Side-chain replacements in an antibody Fv directed at a chromo shadow domain-containing protein

The surface covered by this antibody Fv consists of a stretch of strand, neighbouring loops and part of a helix in a chromo shadow domain-containing protein from Favolaschia claudopus. All structures and binding outcomes here are computational estimates, and none has been measured.

Target sequence, possibly one domain of the protein: MSQFRDQPSWEPYVREIDAVEKNANGQLFVHLTWHTGDHERVDSATAHSKFPNLLLKYYEGNLRFRDS

Starting Fv: VH: EVQLVESGGGVVQPGGSLRLSCAVSGFTFSDYGMHWVRQAPGKGLDWVSLIGSDGINKYYADSVKGRFTISRDSSKNSLYLQMNSLRTEDTALYYCAKALIPGTKRPVLEFDIWGQGTMVTVSS VL: DIQMTQSPSSLSASVGDRVTITCRASQSINYYLNWYQQKPGKAPKLLIYVAKLLQSGVPSRFSGSGSGTDFTLTISSLQPEDFATYYCQQGERPPGTFGPGTKVDIK

A model of the two together, with the target as the first chain:
Amino acid sequence: MSQFRDQPSWEPYVREIDAVEKNANGQLFVHLTWHTGDHERVDSATAHSKFPNLLLKYYEGNLRFRDS
Amino acid sequence: EVQLVESGGGVVQPGGSLRLSCAVSGFTFSDYGMHWVRQAPGKGLDWVSLIGSDGINKYYADSVKGRFTISRDSSKNSLYLQMNSLRTEDTALYYCAKALIPGTKRPVLEFDIWGQGTMVTVSS
Amino acid sequence: DIQMTQSPSSLSASVGDRVTITCRASQSINYYLNWYQQKPGKAPKLLIYVAKLLQSGVPSRFSGSGSGTDFTLTISSLQPEDFATYYCQQGERPPGTFGPGTKVDIK
């Protein structure tokens, strides 16, 4: 865990979300890059608690809309 | 120790050409984006160009677009700036600068290590 | 392109003073604002990146704040080695435009 772990929000410290992975048990994990260049893997609950707006923007960017 | 050493500056007439080089050491060159930033005597900093870590994504300031070409050679740990059709307003100390962190999806525009610069003077 | 302004253009201060420099971007740059220090005859030195993160080796008397369009660099207690020109620079997208600089002189 990086030096930012104890911050109430990680939104100012996360540079980008690299990927979201699903493991064999169906659990989601979020891969992030901090502004320091360090990488981290966190569970979905942590991501929802610490950087929900960035996570929402990431998911919105991956939406697919059905043809009408 | 991370080092960036620029060379290739000099005095040229308007319309002339110069090729600047920046020799790098002390880090894994191929992982980082690289930049050129210039400073006219007594003036502020003026961003010139960037090249991504893979050598594909290139950006230029409007003032140099079409005249300057940025390139890199990972086998020689070297960054280059080919400057053509030089104008008097291109007179400046030219710095190379290293991106702070390894390449991401977006260009990294924080410059943690700078060279000492090489002087380019364009005068008739 | 994103235009960057700085205020003041210059200031005079004494050792021990609290110094505040402001920077404004013409469009939102989120947190992507960097601060550099430059002394005569030297290359710029990165002080603060992404608005408030202190670069390694930079004294804790330097701090940054702000987001969106309005940003501040603060030197809590000015030291003799802090007399220099300070530049802000937007790092959100190319071109990585610099502000015009703020010169901090000894009073």

Binder residues are labelled heavy or light and numbered sequentially along each chain, not by an antibody scheme. In the starting model, heavy CDR-H3 lies along target Arg15 to Asp18 and reaches Gly37, while the light chain covers target Phe4, Pro12, Tyr13 and His35. Each candidate is built on and compared with the current lead, initially the starting Fv.

Candidate 1 carries light p.Tyr32Gln/p.Val50His, and computed binding goes down sharply. Both original side chains, in CDR-L1 and CDR-L2 respectively, rest against target His35. The variant cannot be placed reliably on the target, so its contacts are unknown, but two polar substitutes plausibly cover the histidine ring less well.

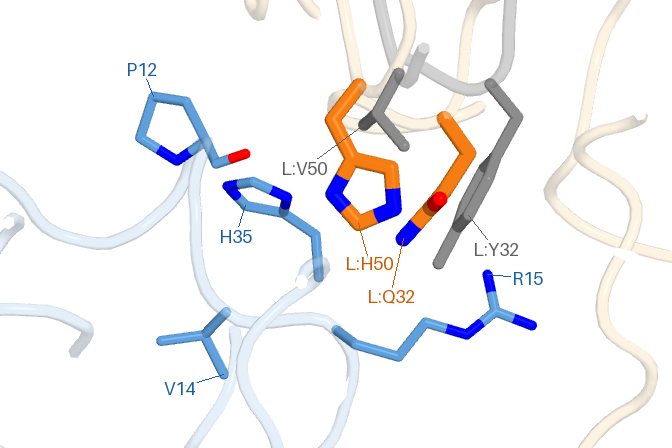
Light p.Tyr32Gln/p.Val50His near target Pro12, Val14, Arg15 and His35, with old side chains in gray, new ones in orange and target residues in blue. Only one of the repeated predictions is pictured each time, with dashes for its possible hydrogen bonds; some don't hold up in repeat predictions, and the text doesn't count them.

Candidate 2, light p.Tyr32Arg/p.Leu53Phe, underperforms greatly in silico. In the current lead, light Tyr32 meets target His35, and light Leu53 of CDR-L2 sits among target Phe4, Tyr13 and His35. No dependable complex emerges for the variant. Either the added charge or the bulkier ring could disturb this packing.

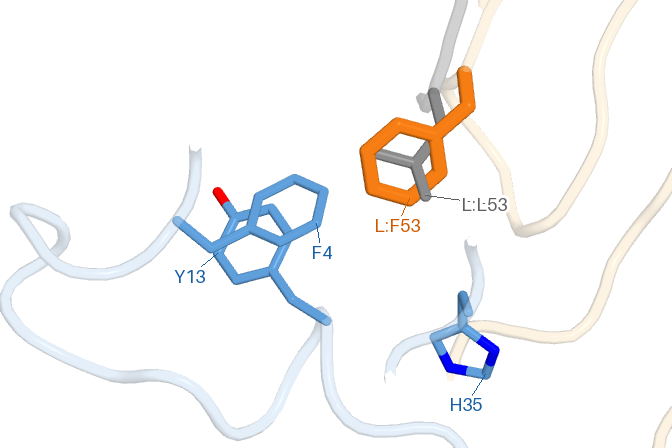
Light p.Leu53Phe beside target Phe4, Tyr13 and His35.

For candidate 3, heavy p.Lys105Leu/light p.Tyr31His, the predicted effect is negative. Leucine at heavy 105 in CDR-H3 keeps the backbone hydrogen bond and packing with target Glu16 but, lacking lysine's amino group, loses the hydrogen bonds to the backbone of target Ile17 and Asp18. In CDR-L1, histidine fails to maintain the tyrosine's contact with target Pro12. Either loss could be responsible.

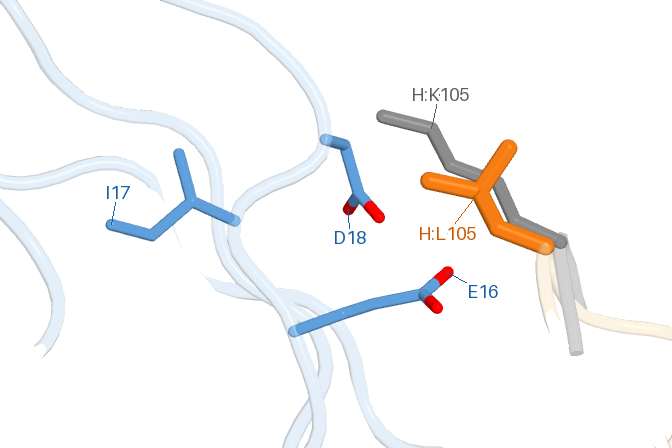
Heavy p.Lys105Leu with target Glu16, Ile17 and Asp18.

Candidate 4, heavy p.Arg106Lys/light p.Tyr49His, is expected to reduce affinity. Heavy 106 in CDR-H3 only grazes target Glu16 with either side chain, and light 49, a framework position, stays against target His35. The contacts do not explain the decline, although the smaller, more polar ring may be a poorer packing partner.

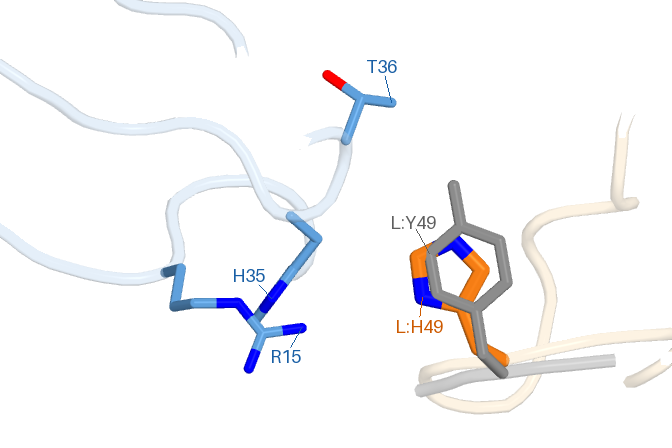
Light p.Tyr49His near target Arg15, His35 and Thr36.

Candidate 5 introduces heavy p.Ile101Pro/p.Glu110Gln, which is expected to hurt severely. In the current lead's CDR-H3, heavy Ile101 lies against target Arg15 and Gly37, and heavy Glu110 forms a salt bridge with the same arginine. The variant's binding mode is unresolved. Glutamine removes the complementary charge and proline may distort the loop, but their effects cannot be separated.

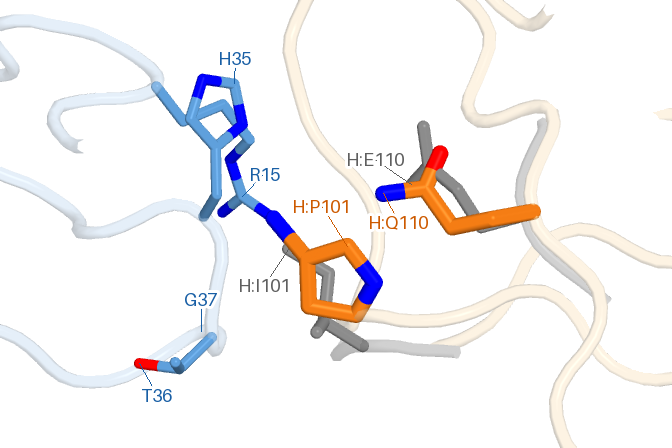
Heavy p.Ile101Pro/p.Glu110Gln with target Arg15, His35, Thr36 and Gly37.

With light p.Tyr32Met/p.Tyr49Arg in candidate 6, computed binding goes down. Methionine preserves the contact with target His35. Arginine trades the tyrosine's packing against that residue for a hydrogen bond to its backbone, and brings a positive charge close to target Arg15. Heavy Arg106 also gains a backbone hydrogen bond to target Glu16. Repulsion and lost aromatic packing may outweigh the new bonds.

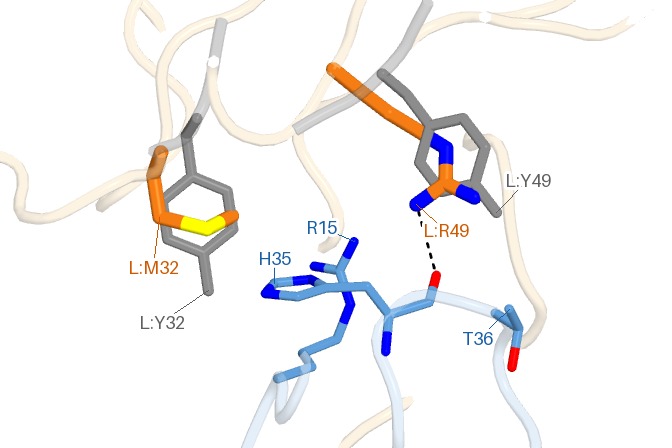
Light p.Tyr32Met/p.Tyr49Arg beside target Arg15, His35 and Thr36.

Candidate 7, heavy p.Arg106Tyr/light p.Lys52Tyr, has a strongly negative predicted effect. In the current lead, heavy Arg106 only brushes target Glu16, whereas light Lys52 in CDR-L2 lies against target Tyr13 and hydrogen bonds to it. Two flexible cations become bulky rings, which may be hard to accommodate, but without a trustworthy model of the complex the cause remains open.

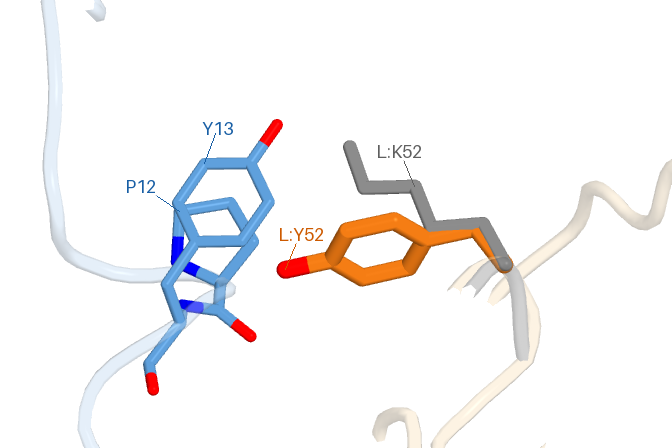
Light p.Lys52Tyr near target Pro12 and Tyr13, with the variant superimposed on the earlier design's pose.

Candidate 8, light p.Tyr31Thr/p.Tyr32Leu, underperforms in silico. Where the tyrosines cover target Pro12 and His35 respectively, the smaller side chains hardly reach them. Light Tyr49 also loses its contact with target His35, and a new contact between heavy Thr104 and target Arg15 apparently does not compensate. The large rings seem useful for spanning the gap to these target loops.

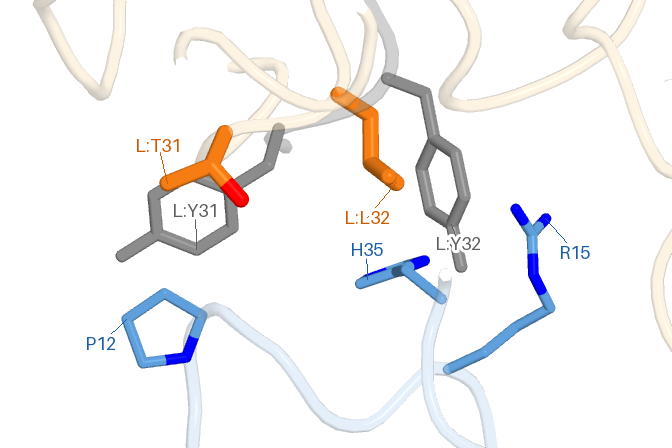
Light p.Tyr31Thr/p.Tyr32Leu with target Pro12, Arg15 and His35.

In candidate 9, heavy p.Ile56Thr/light p.Lys52Tyr is expected to hurt. Heavy 56 in CDR-H2 has no persistent target contact before or after. Tyrosine at light 52 lies against target Pro12 and Tyr13, and hydrogen bonds to the Pro12 backbone in place of lysine's bond to Tyr13. Light Leu53 meanwhile loses contact with target Tyr13, suggesting that the new ring gains its place at a neighbour's expense.

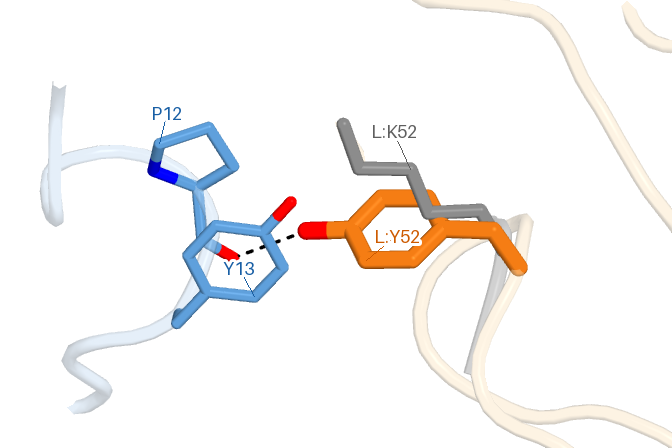
Light p.Lys52Tyr beside target Pro12 and Tyr13.

Candidate 10 carries heavy p.Gly52Arg/light p.Gly96Ala, and computed binding goes up. Neither position, in CDR-H2 and CDR-L3 respectively, engages the target consistently before or after, so direct contacts offer no explanation. Replacing glycine restricts backbone freedom and might steady the loops, though this is conjecture. The candidate becomes the current lead, and both replacements are carried forward.

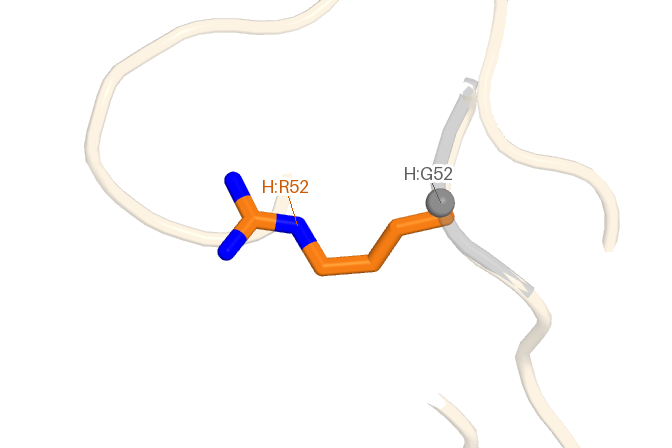
Heavy p.Gly52Arg, with no target residue near enough to be drawn.

Candidate 11, light p.Tyr31Met/p.Tyr49Pro, is expected to reduce affinity substantially. Methionine does not hold the tyrosine's contact with target Pro12, proline gives up the one with target His35, and light Lys52 no longer rests against target Tyr13. The light chain thus appears to loosen across both target loops. Proline may additionally strain the framework backbone.

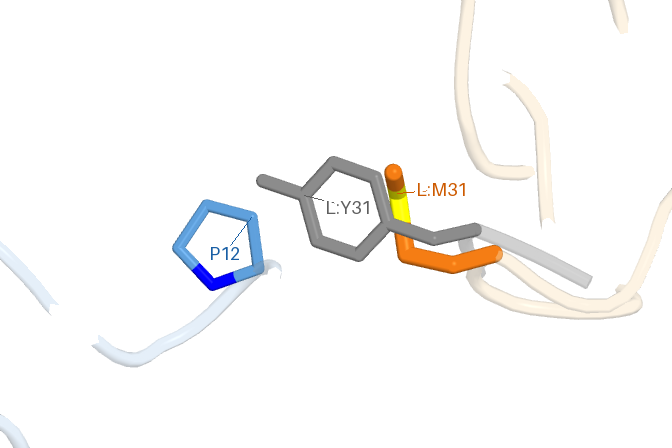
Light p.Tyr31Met with target Pro12.

For candidate 12, light p.Tyr49Ser/p.Val50Tyr, the predicted effect is strongly negative. These adjacent positions both contact target His35 in the current lead, and the variant finds no convincing placement. Moving the aromatic ring along by one residue may leave a gap at light 49 while crowding light 50.

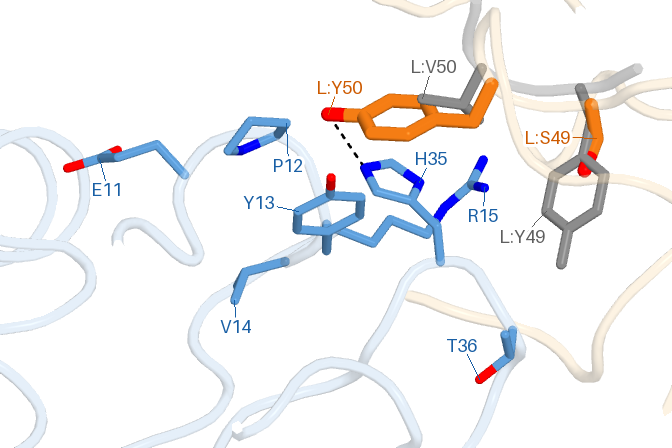
Light p.Tyr49Ser/p.Val50Tyr with target Glu11 to Arg15, His35 and Thr36.

Candidate 13, heavy p.Ile101Leu/light p.Leu53Phe, underperforms by a wide margin in silico. Heavy Leu101 retains the contacts with target Arg15 and Gly37. Light Phe53 keeps target Phe4 and His35 but exchanges Tyr13 for Thr36, and light Tyr49 comes away from target His35. The larger ring may disrupt this cluster, consistent with candidate 2, although neither candidate tests it alone.

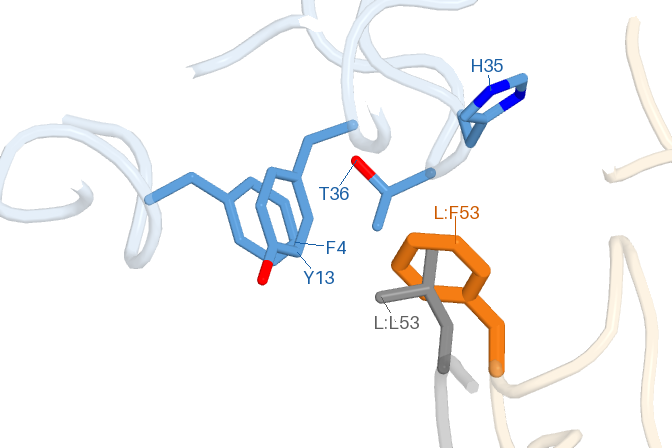
Light p.Leu53Phe among target Phe4, Tyr13, His35 and Thr36.

With heavy p.Arg106Ser/light p.Tyr31Glu in candidate 14, computed binding goes down steeply. The original arginine has only a glancing contact with target Glu16, while the tyrosine covers target Pro12. The new complex is too uncertain to interpret. A carboxylate is probably a poor substitute for an aromatic face against proline, and losing a positive charge near target Glu16 may add to the cost.

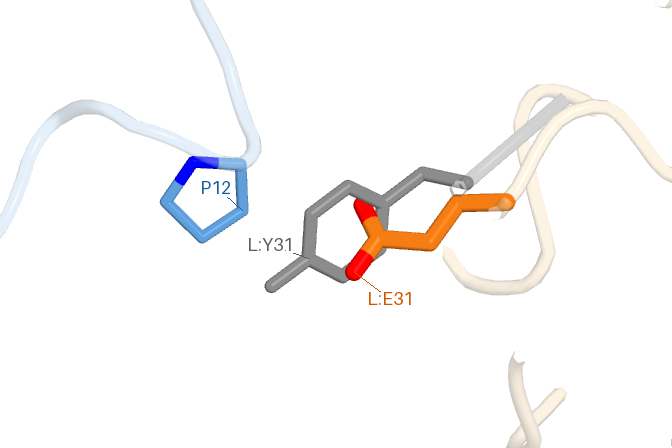
Light p.Tyr31Glu near target Pro12.

Candidate 15, light p.Tyr49Val/p.Leu53Ile, is expected to reduce affinity. Isoleucine preserves leucine's contacts with target Phe4, Tyr13 and His35, whereas valine loses the tyrosine's contact with His35. The shortened side chain at light 49 is the likelier cause, though a cost from the altered branching at light 53 cannot be excluded.

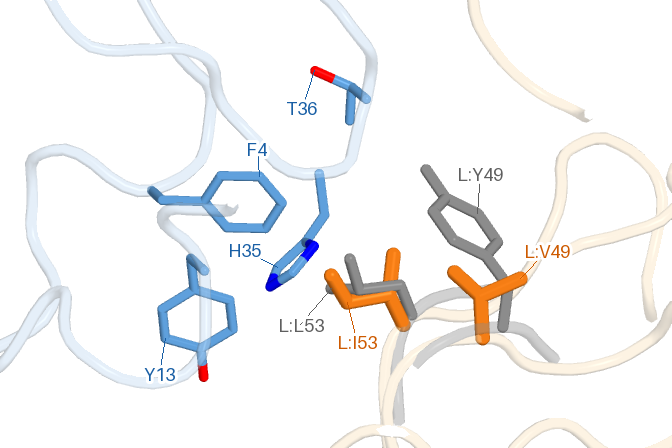
Light p.Tyr49Val/p.Leu53Ile with target Phe4, Tyr13, His35 and Thr36.

In candidate 16, light p.Tyr31Ser/p.Lys52Asp is expected to hurt greatly. In the current lead both original residues touch target Pro12, and light Lys52 also lies along target Tyr13. No reliable arrangement is obtained for the variant. Two short, polar side chains would plausibly leave these target rings uncovered.

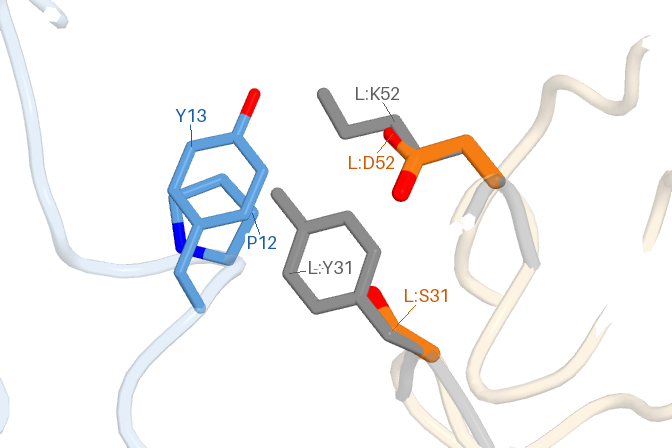
Light p.Tyr31Ser/p.Lys52Asp near target Pro12 and Tyr13, with the variant overlaid on the earlier design's pose.

Candidate 17, heavy p.Gly103Asp/light p.Lys52Leu, outperforms the current lead in silico. Heavy 103 in CDR-H3 makes no lasting target contact as either residue. Light Leu52 only skims target Pro12 and Tyr13, where lysine sits more closely, and light Leu53 loses its contact with target His35. These thinner contacts do not account for the gain, which cannot be assigned to either replacement. Both are carried forward in the new current lead.

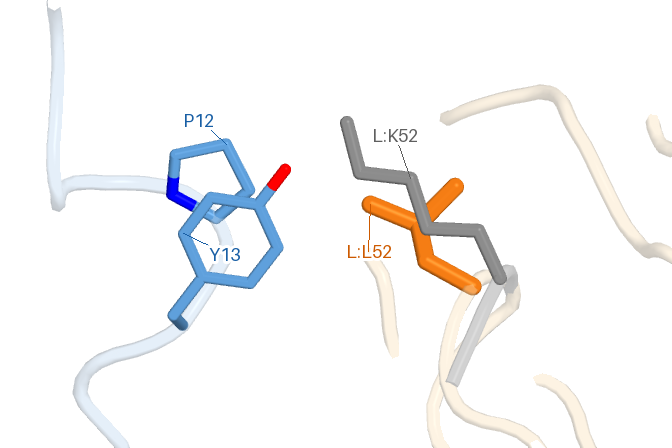
Light p.Lys52Leu beside target Pro12 and Tyr13.

Candidate 18, light p.Tyr32Ile/p.Val50Lys, has a large negative predicted effect. Both original residues adjoin target His35, and the variant has no well-defined position on the target. As in candidate 1, removing the ring at light 32 while making light 50 polar probably spoils the packing around the histidine, here with the possible added cost of burying a charge.

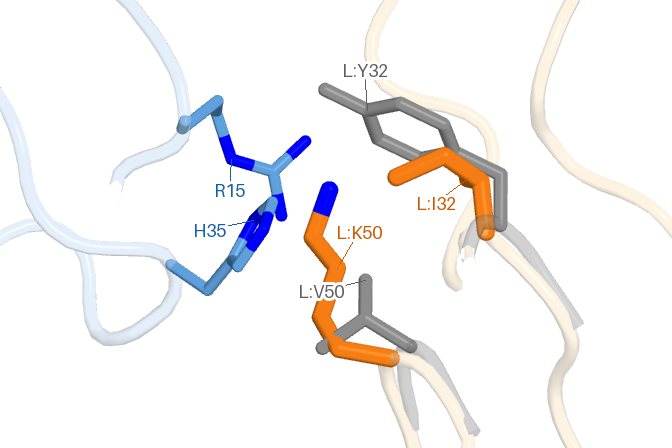
Light p.Tyr32Ile/p.Val50Lys near target Arg15 and His35, with the variant superimposed on the earlier design's pose.

The best design overall is candidate 17, which combines heavy p.Gly52Arg/p.Gly103Asp with light p.Lys52Leu/p.Gly96Ala. It far outperforms the starting Fv in silico, and its interface is predicted with moderate confidence.

Final Fv: VH: EVQLVESGGGVVQPGGSLRLSCAVSGFTFSDYGMHWVRQAPGKGLDWVSLIRSDGINKYYADSVKGRFTISRDSSKNSLYLQMNSLRTEDTALYYCAKALIPDTKRPVLEFDIWGQGTMVTVSS VL: DIQMTQSPSSLSASVGDRVTITCRASQSINYYLNWYQQKPGKAPKLLIYVALLLQSGVPSRFSGSGSGTDFTLTISSLQPEDFATYYCQQGERPPATFGPGTKVDIK

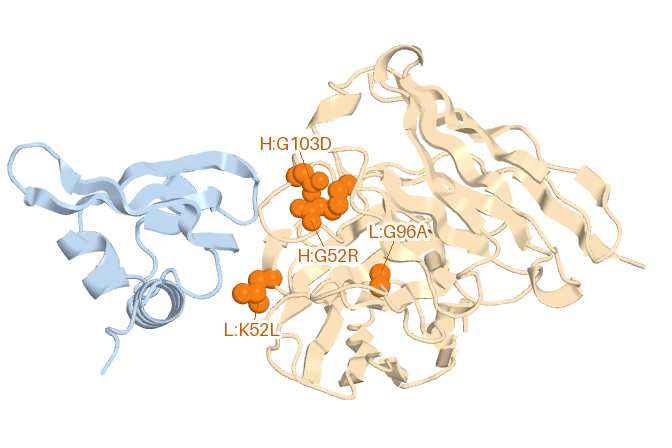
The whole final complex, with the target in pale blue, the binder in pale orange and side chains that differ from the start as orange spheres.

Along the target strand, the predictions favor keeping the original CDR-H3 contacts. Hydrophobic heavy Ile101 lies against target Arg15 and Gly37, acidic heavy Glu110 pairs with Arg15, and heavy Thr104, which is never varied, meets target Glu16. Heavy Lys105 supplies a backbone hydrogen bond to that glutamate and a long donor side chain for the backbone of target Ile17 and Asp18.

Over the target loops, the predictions favor aromatic and compact aliphatic side chains: light Tyr31 on target Pro12, light Tyr32, Tyr49 and Val50 around target His35, and light Leu53 against target Phe4 and Tyr13. Every candidate that alters one of these positions underperforms in silico, although replacements always come in pairs, so individual preferences are inferred. The changes to avoid appear to be shrinking or charging the tyrosines, enlarging light 50 or 53, placing a positive charge beside target Arg15, and putting proline at a contact position.

The computed gains come instead from pairs that replace CDR glycines lacking stable target contacts, in one case together with leucine at light 52, a position where pairs containing tyrosine or aspartate fare poorly. For this target, the predictions favor preserving the central contact residues and seeking improvement in the loop positions around them.